Engineer: The target is a protein dehydratase from Gammaproteobacteria, and the sequence may be only one domain of it. The binder is a 67-residue minibinder.

Target sequence: MMTIDFKDNDALQSLVTSDFSDWSGSFTIDQQLISDFAEMTGDDMWMHVDEEKCAKESPYGCTIAHGFLILSLLPKMPNEKSLIGDISGYSFMMNYGSDRLRFSGAVTVGSTIHSRSRIKAIEVTEKNTRITLEQHVHVVGEERPALIYELTMVLM

Starting binder: DDEFDKYYKEAEEEFDEFMEELAKENGLTLEEVEEIIEDFVEKNPQYYDLFELMIALVEHFRKRRKQ

Structure prediction before any mutation:
């Protein structure tokens, strides 16, 4: 497998694509996980923790996961093949953060989720290489993602 | 990037449709529904996403109808 130096801008642009990866490994969300997250963060609104009330009063008939829980679960949905595995020559890879995150759908308790990702942009500077990944989390079988996230990574 | 926001815009459109259904179900104008929602959000300082807010509003309007 040929690798691309992290400073070789022309070659790196070949990795930028509108095509998403294969689906990640999947993860199933249960009520214990949602309730633990609610307790840990203090976000214990009834639509996340009160199963009986949700059964009667929620249009979903059950609890839903917090949007930030879904974001935090991305490491449970790893790509089968690393999107940056073909890039070499850097000493460090850092999670720089994100400029954009959207909660675009609800995730009900008991749902199995997985993700797709693409390299949206690569910018090479004198000091580092900035890679923007667009990541979508879906409930398995649903066409619309529940979460859309732009991760910025820095290679240096 | 227009593509990034596509699905969120779809969710926003669904929320707009939900507000129209609230108006119809409760005999209200859309403007009246919006005022009730604005008042609800002001009095409930949690940071709702669209889906959390929809769930909370279903309950809120149901309780309002029983008064």
């Amino acid at each position: 497998m040929m690798t691309i130096d992290f400073k070789d801008n022309d070659a790196l642009q070949s990795l930028v694509t509108s095509d998403f990866s294969d689906w990640s490994g999947s993860f199933t969300i249960d009520q214990q996980l949602i309730s633990d997250f609610a307790e840990m963060t203090g976000d214990d609104m009834w639509m996340h923790v009160d199963e009986e009330k949700c059964a009667k009063e929620s249009p979903y008939g059950c609890t839903i996961a917090h949007g930030f829980l879904i974001l935090s679960l991305l490491p449970k949905m790893p790509n089968e093949k690393s999107l940056i595995g073909d890039i070499s020559g850097y000493s460090f890879m850092m999670n720089y953060g994100s400029d954009r995150l959207r909660f675009s759908g609800a995730v009900t308790v008991g749902s199995t989720i997985h993700s797709r990702s693409r390299i949206k942009a690569i910018e090479v500077t004198e000091k580092n290489t900035r890679i923007t990944l667009e990541q979508h989390v879906h409930v398995v079988g649903e066409e619309r993602p529940a979460l859309i996230y732009e991760l910025t990574m820095v290679l240096m | 990037d227009d593509e990034f926001d596509k699905y969120y815009k779809e969710a926003e459109e669904e929320f707009d449709e939900f507000m129209e259904e609230l108006a119809k179900e409760n005999g209200l104008t859309l403007e009246e529904v919006e005022e009730i929602i604005e008042d609800f959000v002001e009095k409930n300082p949690q940071y709702y996403d669209l889906f959390e807010l929809m769930i909370a509003l279903v309950e809120h309007f149901r309780k309002r109808r029983k008064q």

Analyst: Every structure and binding outcome discussed here is computed by a model; none is a laboratory measurement.

Engineer: What's the verdict on Phe4Tyr + Ile55Thr + Ala56Leu?

Analyst: Strongly unfavourable, with much weaker predicted binding, so the starting design stays the current lead. Its Phe4, on the first helix, lies against the target's Arg100, Arg102, Ile148 and Glu150. Ile55, on the third helix, nestles among the target's Trp46, Met47, Ser58, Pro59, Tyr60 and Ile64, while neighbouring Ala56 only grazes Trp46 and Met47. The variant's modelled pose is too uncertain to show new contacts. Threonine is more polar than isoleucine and may suit that largely greasy patch less well, but the three mutations can't be separated.

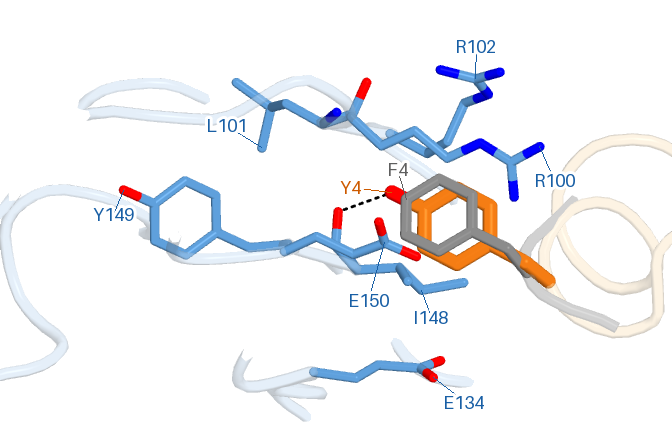
Close-up of Phe4Tyr near the target's Arg100, Arg102, Ile148 and Glu150, with the old side chain in gray, the new one in orange and the target's residues in blue. The close-ups each come from a single predicted structure, whose polar contacts are dashed; the text counts only contacts that most of the models share.

Engineer: Should Ala11Gln + Phe51Tyr + Glu52Gln go into the affinity-maturation round?

Analyst: Yes; the model predicts better binding, and all three mutations carry forward in a new current lead. On the first helix, Ala11 touches only the target's Ser104. Gln11 keeps that contact and adds hydrogen bonds to Arg102 and to the backbone of Phe103. On the third helix, Tyr51 keeps Phe51's packing on the target's Ser104, Gly105 and Ala106, and adds hydrogen bonds to Arg144 and the Ser104 backbone. Gln52 still hydrogen-bonds to the target's His48 and loses the negative charge that Glu52 held near Asp43. The added polar contacts at 11 and 51 probably help, though the step doesn't test them singly.

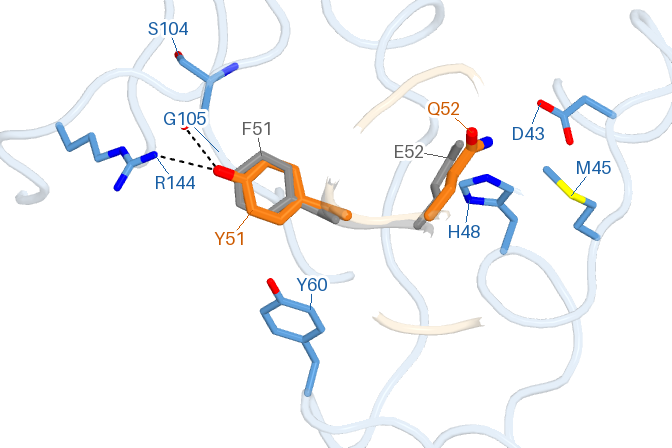
Close-up of Phe51Tyr and Glu52Gln near the target's Asp43, Met45, His48, Ser104 and Arg144.

Engineer: Which direction does binding move with Asp1Glu + Asp49Ile + Arg62Ser?

Analyst: Downward, by a large predicted margin, so the lead stays as it is. Asp1, at the start of the chain, has no steady contact with the target. Asp49, in the loop before the third helix, rests on the target's Phe103. Arg62, further along that helix, packs against the target's Glu57 and forms a salt bridge with it, which serine cannot do. The model gives no dependable pose for the variant, so the contacts don't settle which change does the damage.

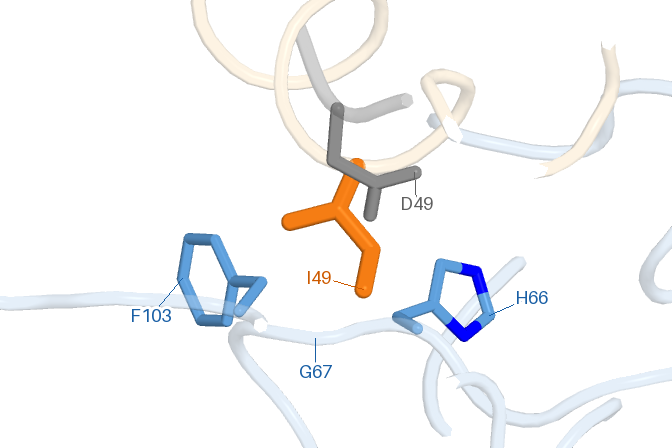
Close-up of Asp49Ile near the target's His66, Gly67 and Phe103.

Engineer: What's the verdict on Tyr48Val + Val58His + Arg62His?

Analyst: Unfavourable, with weaker predicted binding; the current lead holds. Its loop residue Tyr48 hydrogen-bonds to the target's Asp43 and packs on Phe68 and Phe103, whereas Val48 has no steady contact. On the third helix, His58 keeps Val58's contact with the target's Pro59 and adds a hydrogen bond to the backbone of Glu57. His62 merely brushes Glu57, so Arg62's salt bridge is gone. Contacts disappear at two positions and appear at one, but the step doesn't show which of them decides the result.

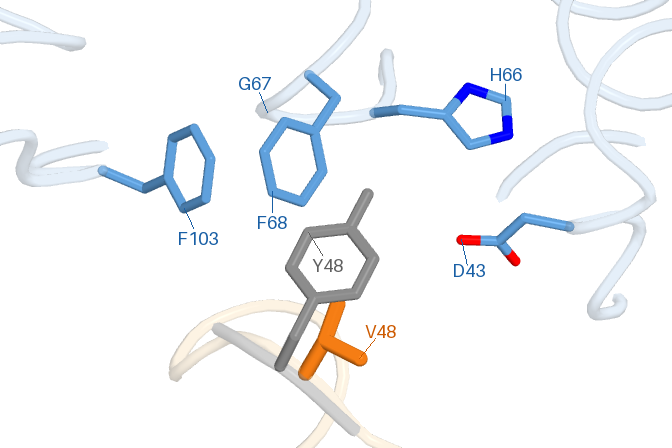
Close-up of Tyr48Val near the target's Asp43, Phe68 and Phe103.

Engineer: Should Glu3Leu + Tyr7Phe + Tyr47Trp go into the affinity-maturation round?

Analyst: No; the model expects far weaker binding, and the lead is unchanged. On the first helix, Glu3 sits against the target's Glu134 and His136, and Tyr7 against Arg144, Pro145 and Ile148. Tyr47, in the loop, covers the target's Met45. No trustworthy pose emerges for the variant, so its own contacts can't be read. Leu3 would place a greasy side chain beside a charged and a polar residue, which is one possible mismatch among three simultaneous changes.

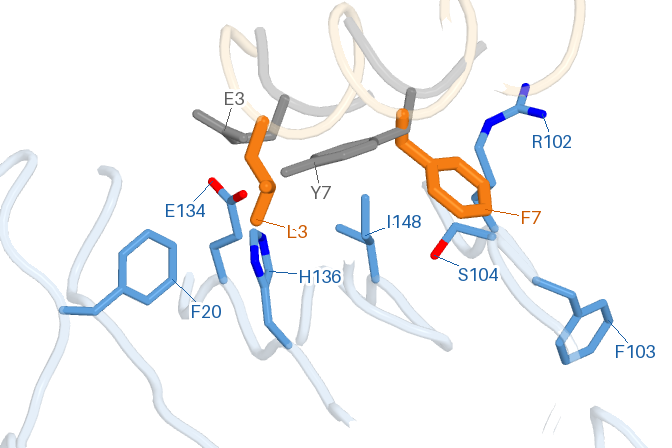
Close-up of Tyr7Phe and Glu3Leu, with the variant laid onto the earlier design's pose, near the target's Ser104, Glu134, His136 and Ile148.

Engineer: Which direction does binding move with Asp1Glu + Tyr8Asp + Tyr48Phe?

Analyst: Downward in the prediction, so the current lead remains. Glu1 is as free of steady contact as Asp1. On the first helix, Tyr8 packs on the target's Arg102, and Asp8 forms a salt bridge with it instead. Phe48 loses Tyr48's hydrogen bond to the target's Asp43 and its packing on Phe68 and Phe103. Gln11, though not mutated, also loses its hydrogen bond to Arg102 and its contact with Ser104. Asp8 may be competing with Gln11 for that arginine, so the new charge pair comes at a price.

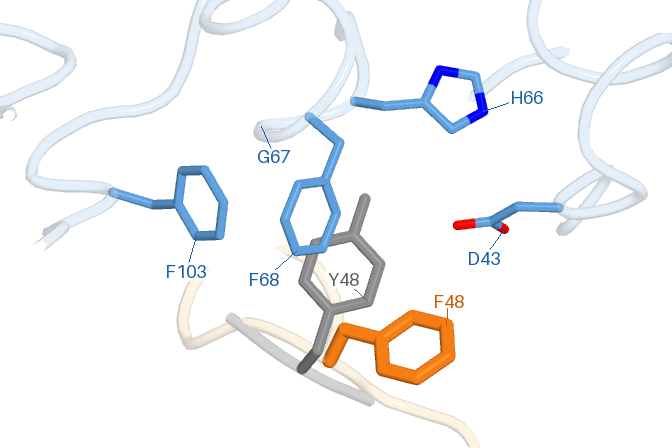
Close-up of Tyr48Phe near the target's Asp43, Phe68 and Phe103.

Engineer: What's the verdict on Tyr48Trp + Ile55Phe + Ala56Phe?

Analyst: Strongly unfavourable: predicted binding is much weaker, and the lead stays put. Ile55 already touches the target's Trp46, Met47, Pro59, Tyr60 and Ile64, and Ala56 skims Met47. The variant's pose can't be relied on, so there are no new contacts to compare. Two bulky phenylalanines side by side may crowd this part of the interface, but Tyr48Trp changes at the same time and could share the blame.

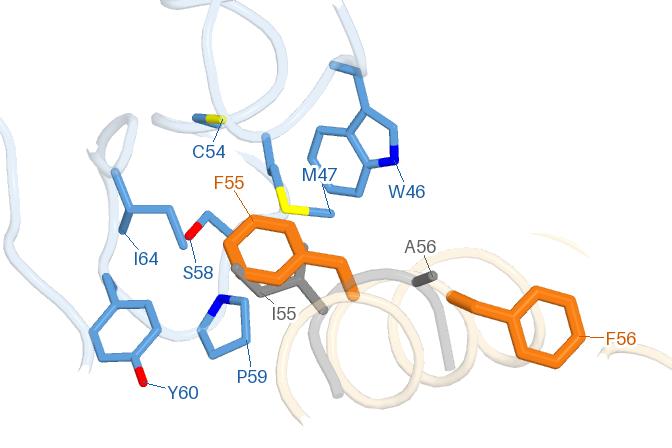
Close-up of Ile55Phe and Ala56Phe near the target's Trp46, Met47, Pro59, Tyr60 and Ile64.

Engineer: Should Glu3Asp + Tyr48Ser + Gln52Glu go into the affinity-maturation round?

Analyst: Yes; binding is predicted to improve, and the three mutations join the current lead, with position 52 returning to its starting glutamate. Asp3 keeps the packing on the target's His136, despite sitting near the like-charged Glu134. Ser48 barely reaches Phe68 and Phe103 and gives up the hydrogen bond to Asp43. Glu52 retains the one to His48 and packs on Met47 and His48 rather than Met45. Elsewhere, the binder's Asp2 gains a salt bridge with the target's Lys120, and Tyr47 gains contact with Met47. That new charge pair may contribute, since the mutated positions themselves show no clear net gain.

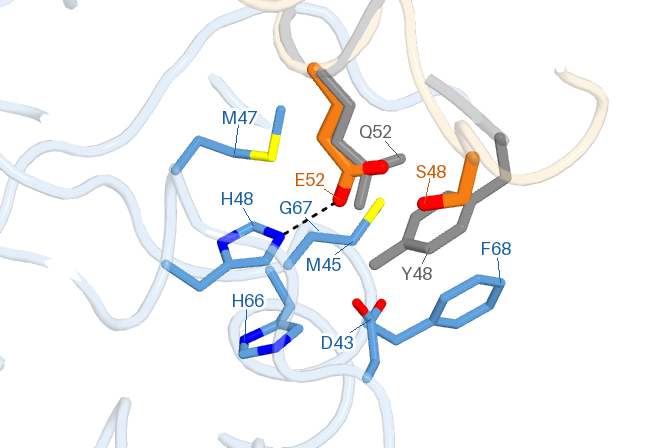
Close-up of Gln52Glu and Tyr48Ser near the target's Asp43, Met45, Met47, His48 and Phe68.

Engineer: Which direction does binding move with Glu14Asp + Glu52Leu + Ala56Gly?

Analyst: Sharply downward in the prediction, leaving the lead unchanged. Glu14, on the first helix, forms a salt bridge with the target's Arg144; aspartate has the same charge on a shorter side chain. Glu52 hydrogen-bonds to the target's His48, and leucine's side chain cannot. Ala56 has only a passing contact with Met47. The variant's pose is unclear, but losing the polar partner for His48 is a plausible part of the problem.

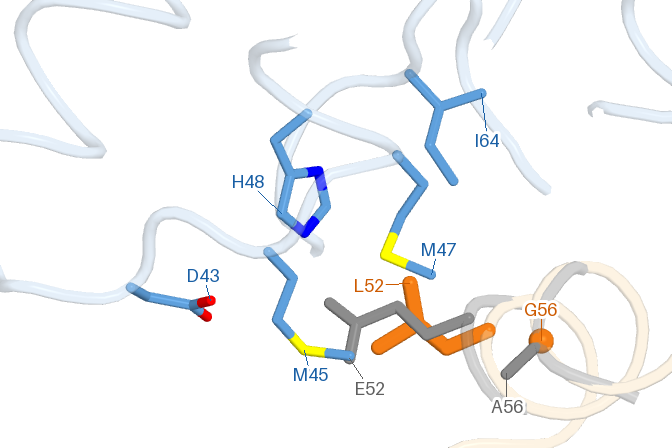
Close-up of Glu52Leu and Ala56Gly near the target's Asp43, Met45, Met47 and His48.

Engineer: What's the verdict on Asp2Lys + Glu10Asp + Glu14Asp?

Analyst: Strongly unfavourable, with far weaker predicted binding, so the current lead carries on. Asp2, near the start of the chain, forms salt bridges with the target's Arg100 and Lys120. Glu10 has only slight contact with Arg144, the residue Glu14 pairs with. The model doesn't settle on a pose for the variant. Lys2 would set a positive charge against two others, so repulsion is a likely contributor, though the two shortened acids can't be ruled out.

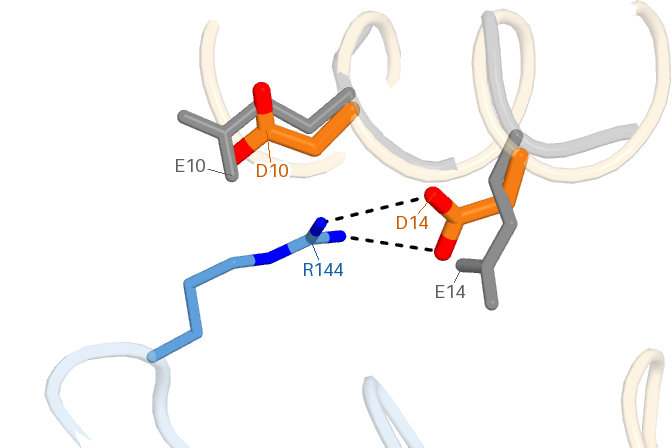
Close-up of Glu10Asp and Glu14Asp near the target's Arg144.

Engineer: Should Asp3Glu + Ala56Glu + Arg62Ile go into the affinity-maturation round?

Analyst: No; predicted binding drops a long way, and the lead keeps its residues. Asp3Glu restores the starting side chain at a site near the target's Glu134 and His136. Ala56Glu puts a charge where a small side chain only skims Met47. Arg62Ile removes the salt bridge with the target's Glu57. With no reliable pose for the variant, the contacts can't say which of these matters most.

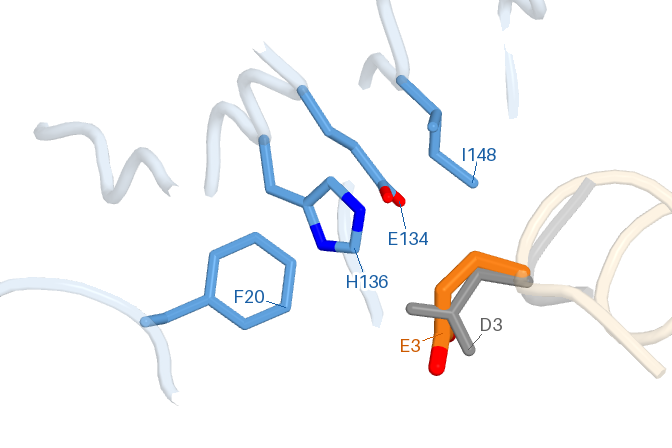
Close-up of Asp3Glu near the target's Phe20, Glu134, His136 and Ile148.

Engineer: Which direction does binding move with Asp1Glu + Glu10Leu + Arg62Asn?

Analyst: Upward, according to the prediction, and all three mutations enter the current lead. The contacts don't account for it well. Glu1 still has no steady contact, and Leu10 brushes the target's Arg144 much as Glu10 does. Asn62 only skims Glu57, so Arg62's salt bridge is lost. The one gain is at unmutated Tyr7, which now also touches the target's Ser104. That salt bridge therefore looks dispensable in the model, at least in this combination.

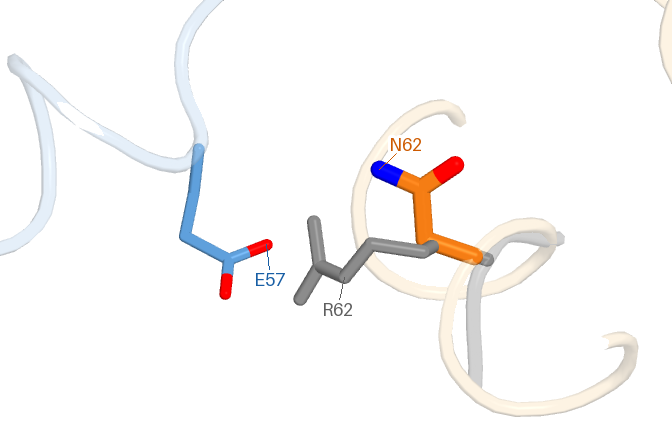
Close-up of Arg62Asn near the target's Glu57.

Engineer: What's the verdict on Tyr8Ala + Gln11Val + Gln46Val?

Analyst: Unfavourable, with weaker predicted binding; the lead stands. Ala8 still touches the target's Arg102. Val11 keeps the contact with Ser104 but loses both hydrogen bonds, to Arg102 and to the Phe103 backbone. In the loop, Val46 gives up Gln46's packing on Met45. Asp5 gains a salt bridge with the target's Arg100, but Phe4 loses Tyr149 and Glu150. Valine's inability to replace glutamine's hydrogen bonds is a reasonable partial explanation.

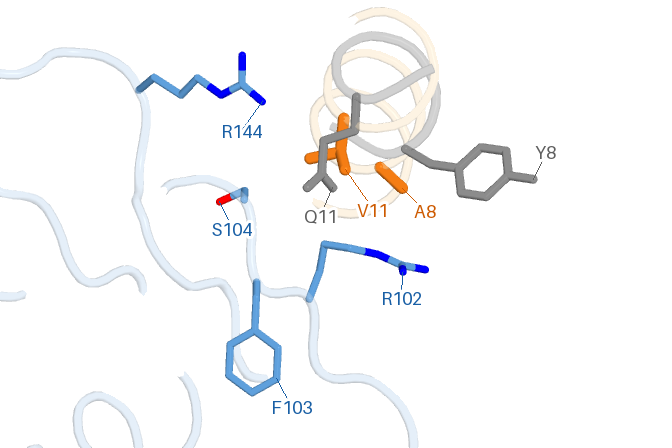
Close-up of Gln11Val and Tyr8Ala near the target's Arg102, Phe103, Ser104 and Arg144.

Engineer: Should Phe4Met + Tyr51Asp + Ala56Leu go into the affinity-maturation round?

Analyst: No; the model predicts a large loss of binding, so nothing carries forward. Met4 keeps most of Phe4's contacts, missing only the target's Tyr149. Asp51 hydrogen-bonds to Tyr60 and the Ala106 backbone, but gives up Tyr51's contacts with Ser104, Gly105 and Arg144. Leu56 packs more firmly on Met47, while the binder's Tyr47 loses both Met45 and Met47. Aspartate has no aromatic ring to cover the surface that Tyr51 does, which may explain part of the drop.

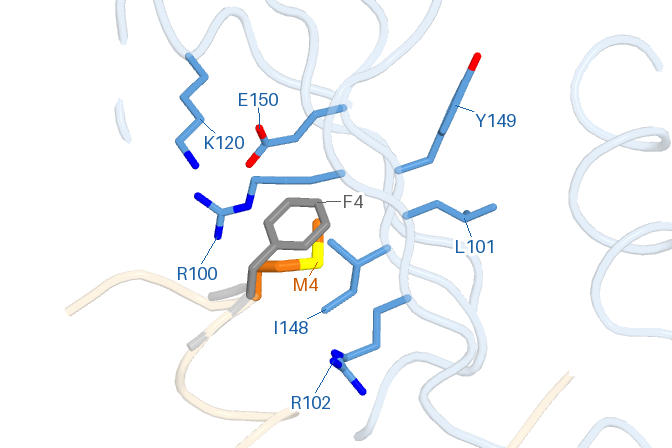
Close-up of Phe4Met near the target's Arg100, Leu101, Arg102, Ile148, Tyr149 and Glu150.

Engineer: Which direction does binding move with Phe4Leu + Ile55Tyr + Ala56Gly?

Analyst: Far downward in the prediction, and the current lead is kept. Leu4 holds on to the target's Arg100, Arg102 and Ile148 but loses Leu101, Tyr149 and Glu150. Tyr55 retains all of Ile55's contacts, adding Cys54 and a hydrogen bond to the backbone of Cys62. Gly56 just grazes Trp46 and Met47. Leucine is smaller than phenylalanine and not aromatic, so poorer cover at position 4 may matter. More contacts at position 55 clearly don't rescue the predicted result.

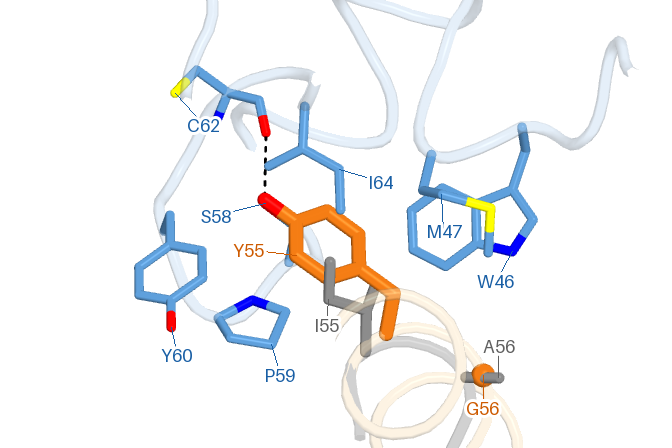
Close-up of Ile55Tyr and Ala56Gly near the target's Trp46, Met47, Pro59, Tyr60 and Cys62.

Engineer: What's the verdict on Asp3Ser + Glu52Val + Val58Tyr?

Analyst: Unfavourable; binding is predicted to weaken, and the lead doesn't change. Ser3 swaps Asp3's packing on the target's His136 for a hydrogen bond to Glu134. Val52 packs on Met45 and Met47 but loses His48 altogether. Tyr58 spreads from Pro59 onto Glu57 and Ser58. Meanwhile, the binder's Asp49 loses Phe103, and Glu59 loses its hydrogen bond to Trp46. A nonpolar side chain facing His48 may again be part of the cost.

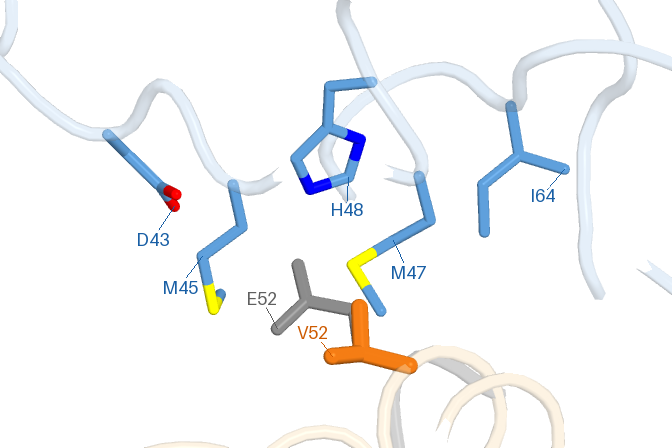
Close-up of Glu52Val near the target's Asp43, Met45, Met47 and His48.

Engineer: Should Phe4Trp + Ser48Thr + Asp49Asn go into the affinity-maturation round?

Analyst: No; predicted binding is weaker, so the lead is retained. Judged by local contacts alone, that is surprising. Trp4 keeps every contact of Phe4 and adds a hydrogen bond to the target's Glu150. Thr48 packs on Phe68, and Asn49 stays on Phe103. Away from the mutations, though, Asp2 loses its salt bridge with Lys120 and Tyr7 loses Ser104. The lost charge pair may contribute.

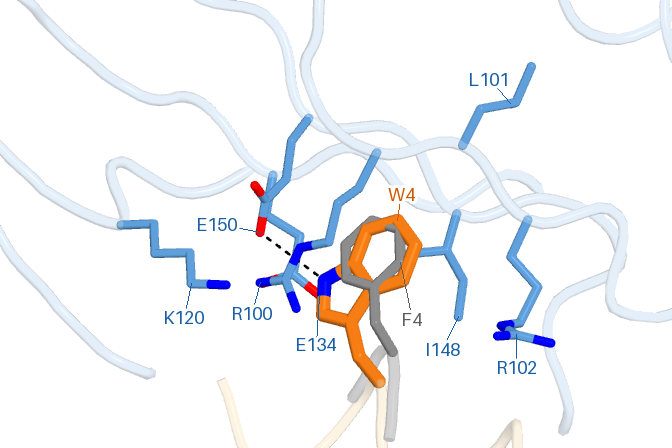
Close-up of Phe4Trp near the target's Arg100, Leu101, Arg102, Ile148 and Glu150.

Engineer: Which design is the overall best, then?

Analyst: The one set by Asp1Glu + Glu10Leu + Arg62Asn, which is predicted to bind far better than the start. Against the starting sequence it carries Asp1Glu, Glu3Asp, Glu10Leu, Ala11Gln, Tyr48Ser, Phe51Tyr and Arg62Asn.

Final binder: EDDFDKYYKLQEEEFDEFMEELAKENGLTLEEVEEIIEDFVEKNPQYSDLYELMIALVEHFNKRRKQ

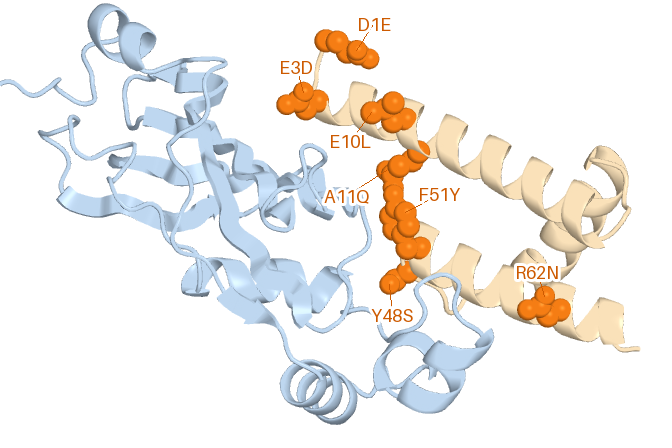
The whole final complex, with the target in pale blue, the binder in pale orange and the side chains that differ from the start as orange spheres.

Engineer: So what does this target want from a binder?

Analyst: The predictions favor an aromatic anchor on the first helix: phenylalanine at position 4, over the target's Arg100 to Arg102 strand and Ile148 to Glu150. Tyrosine, methionine, leucine and tryptophan all sit in losing combinations there. On the third helix they favor isoleucine at 55, in the pocket lined by Trp46, Met47, Pro59, Tyr60 and Ile64, with a small alanine beside it at 56. Every combination that alters either residue fares far worse.

Around those anchors, polar groups matter. Gln11 and Tyr51 reach the Arg102 to Ala106 stretch and Arg144, and replacing them with valine or aspartate accompanies losses. Position 52 seems to need a partner for His48: glutamate and glutamine both appear in improved designs, leucine and valine only in weaker ones. Acids at 2 and 14 suit the target's Arg100, Lys120 and Arg144, so avoid reversing the charge at 2, and be wary of shortening Glu14.

Other positions are less clear. Serine at 48 and asparagine at 62 are accepted despite making fewer contacts, while bulkier or greasier choices there don't do well. Since mutations always arrive in threes, each of these preferences is a lead to test singly, not a settled rule.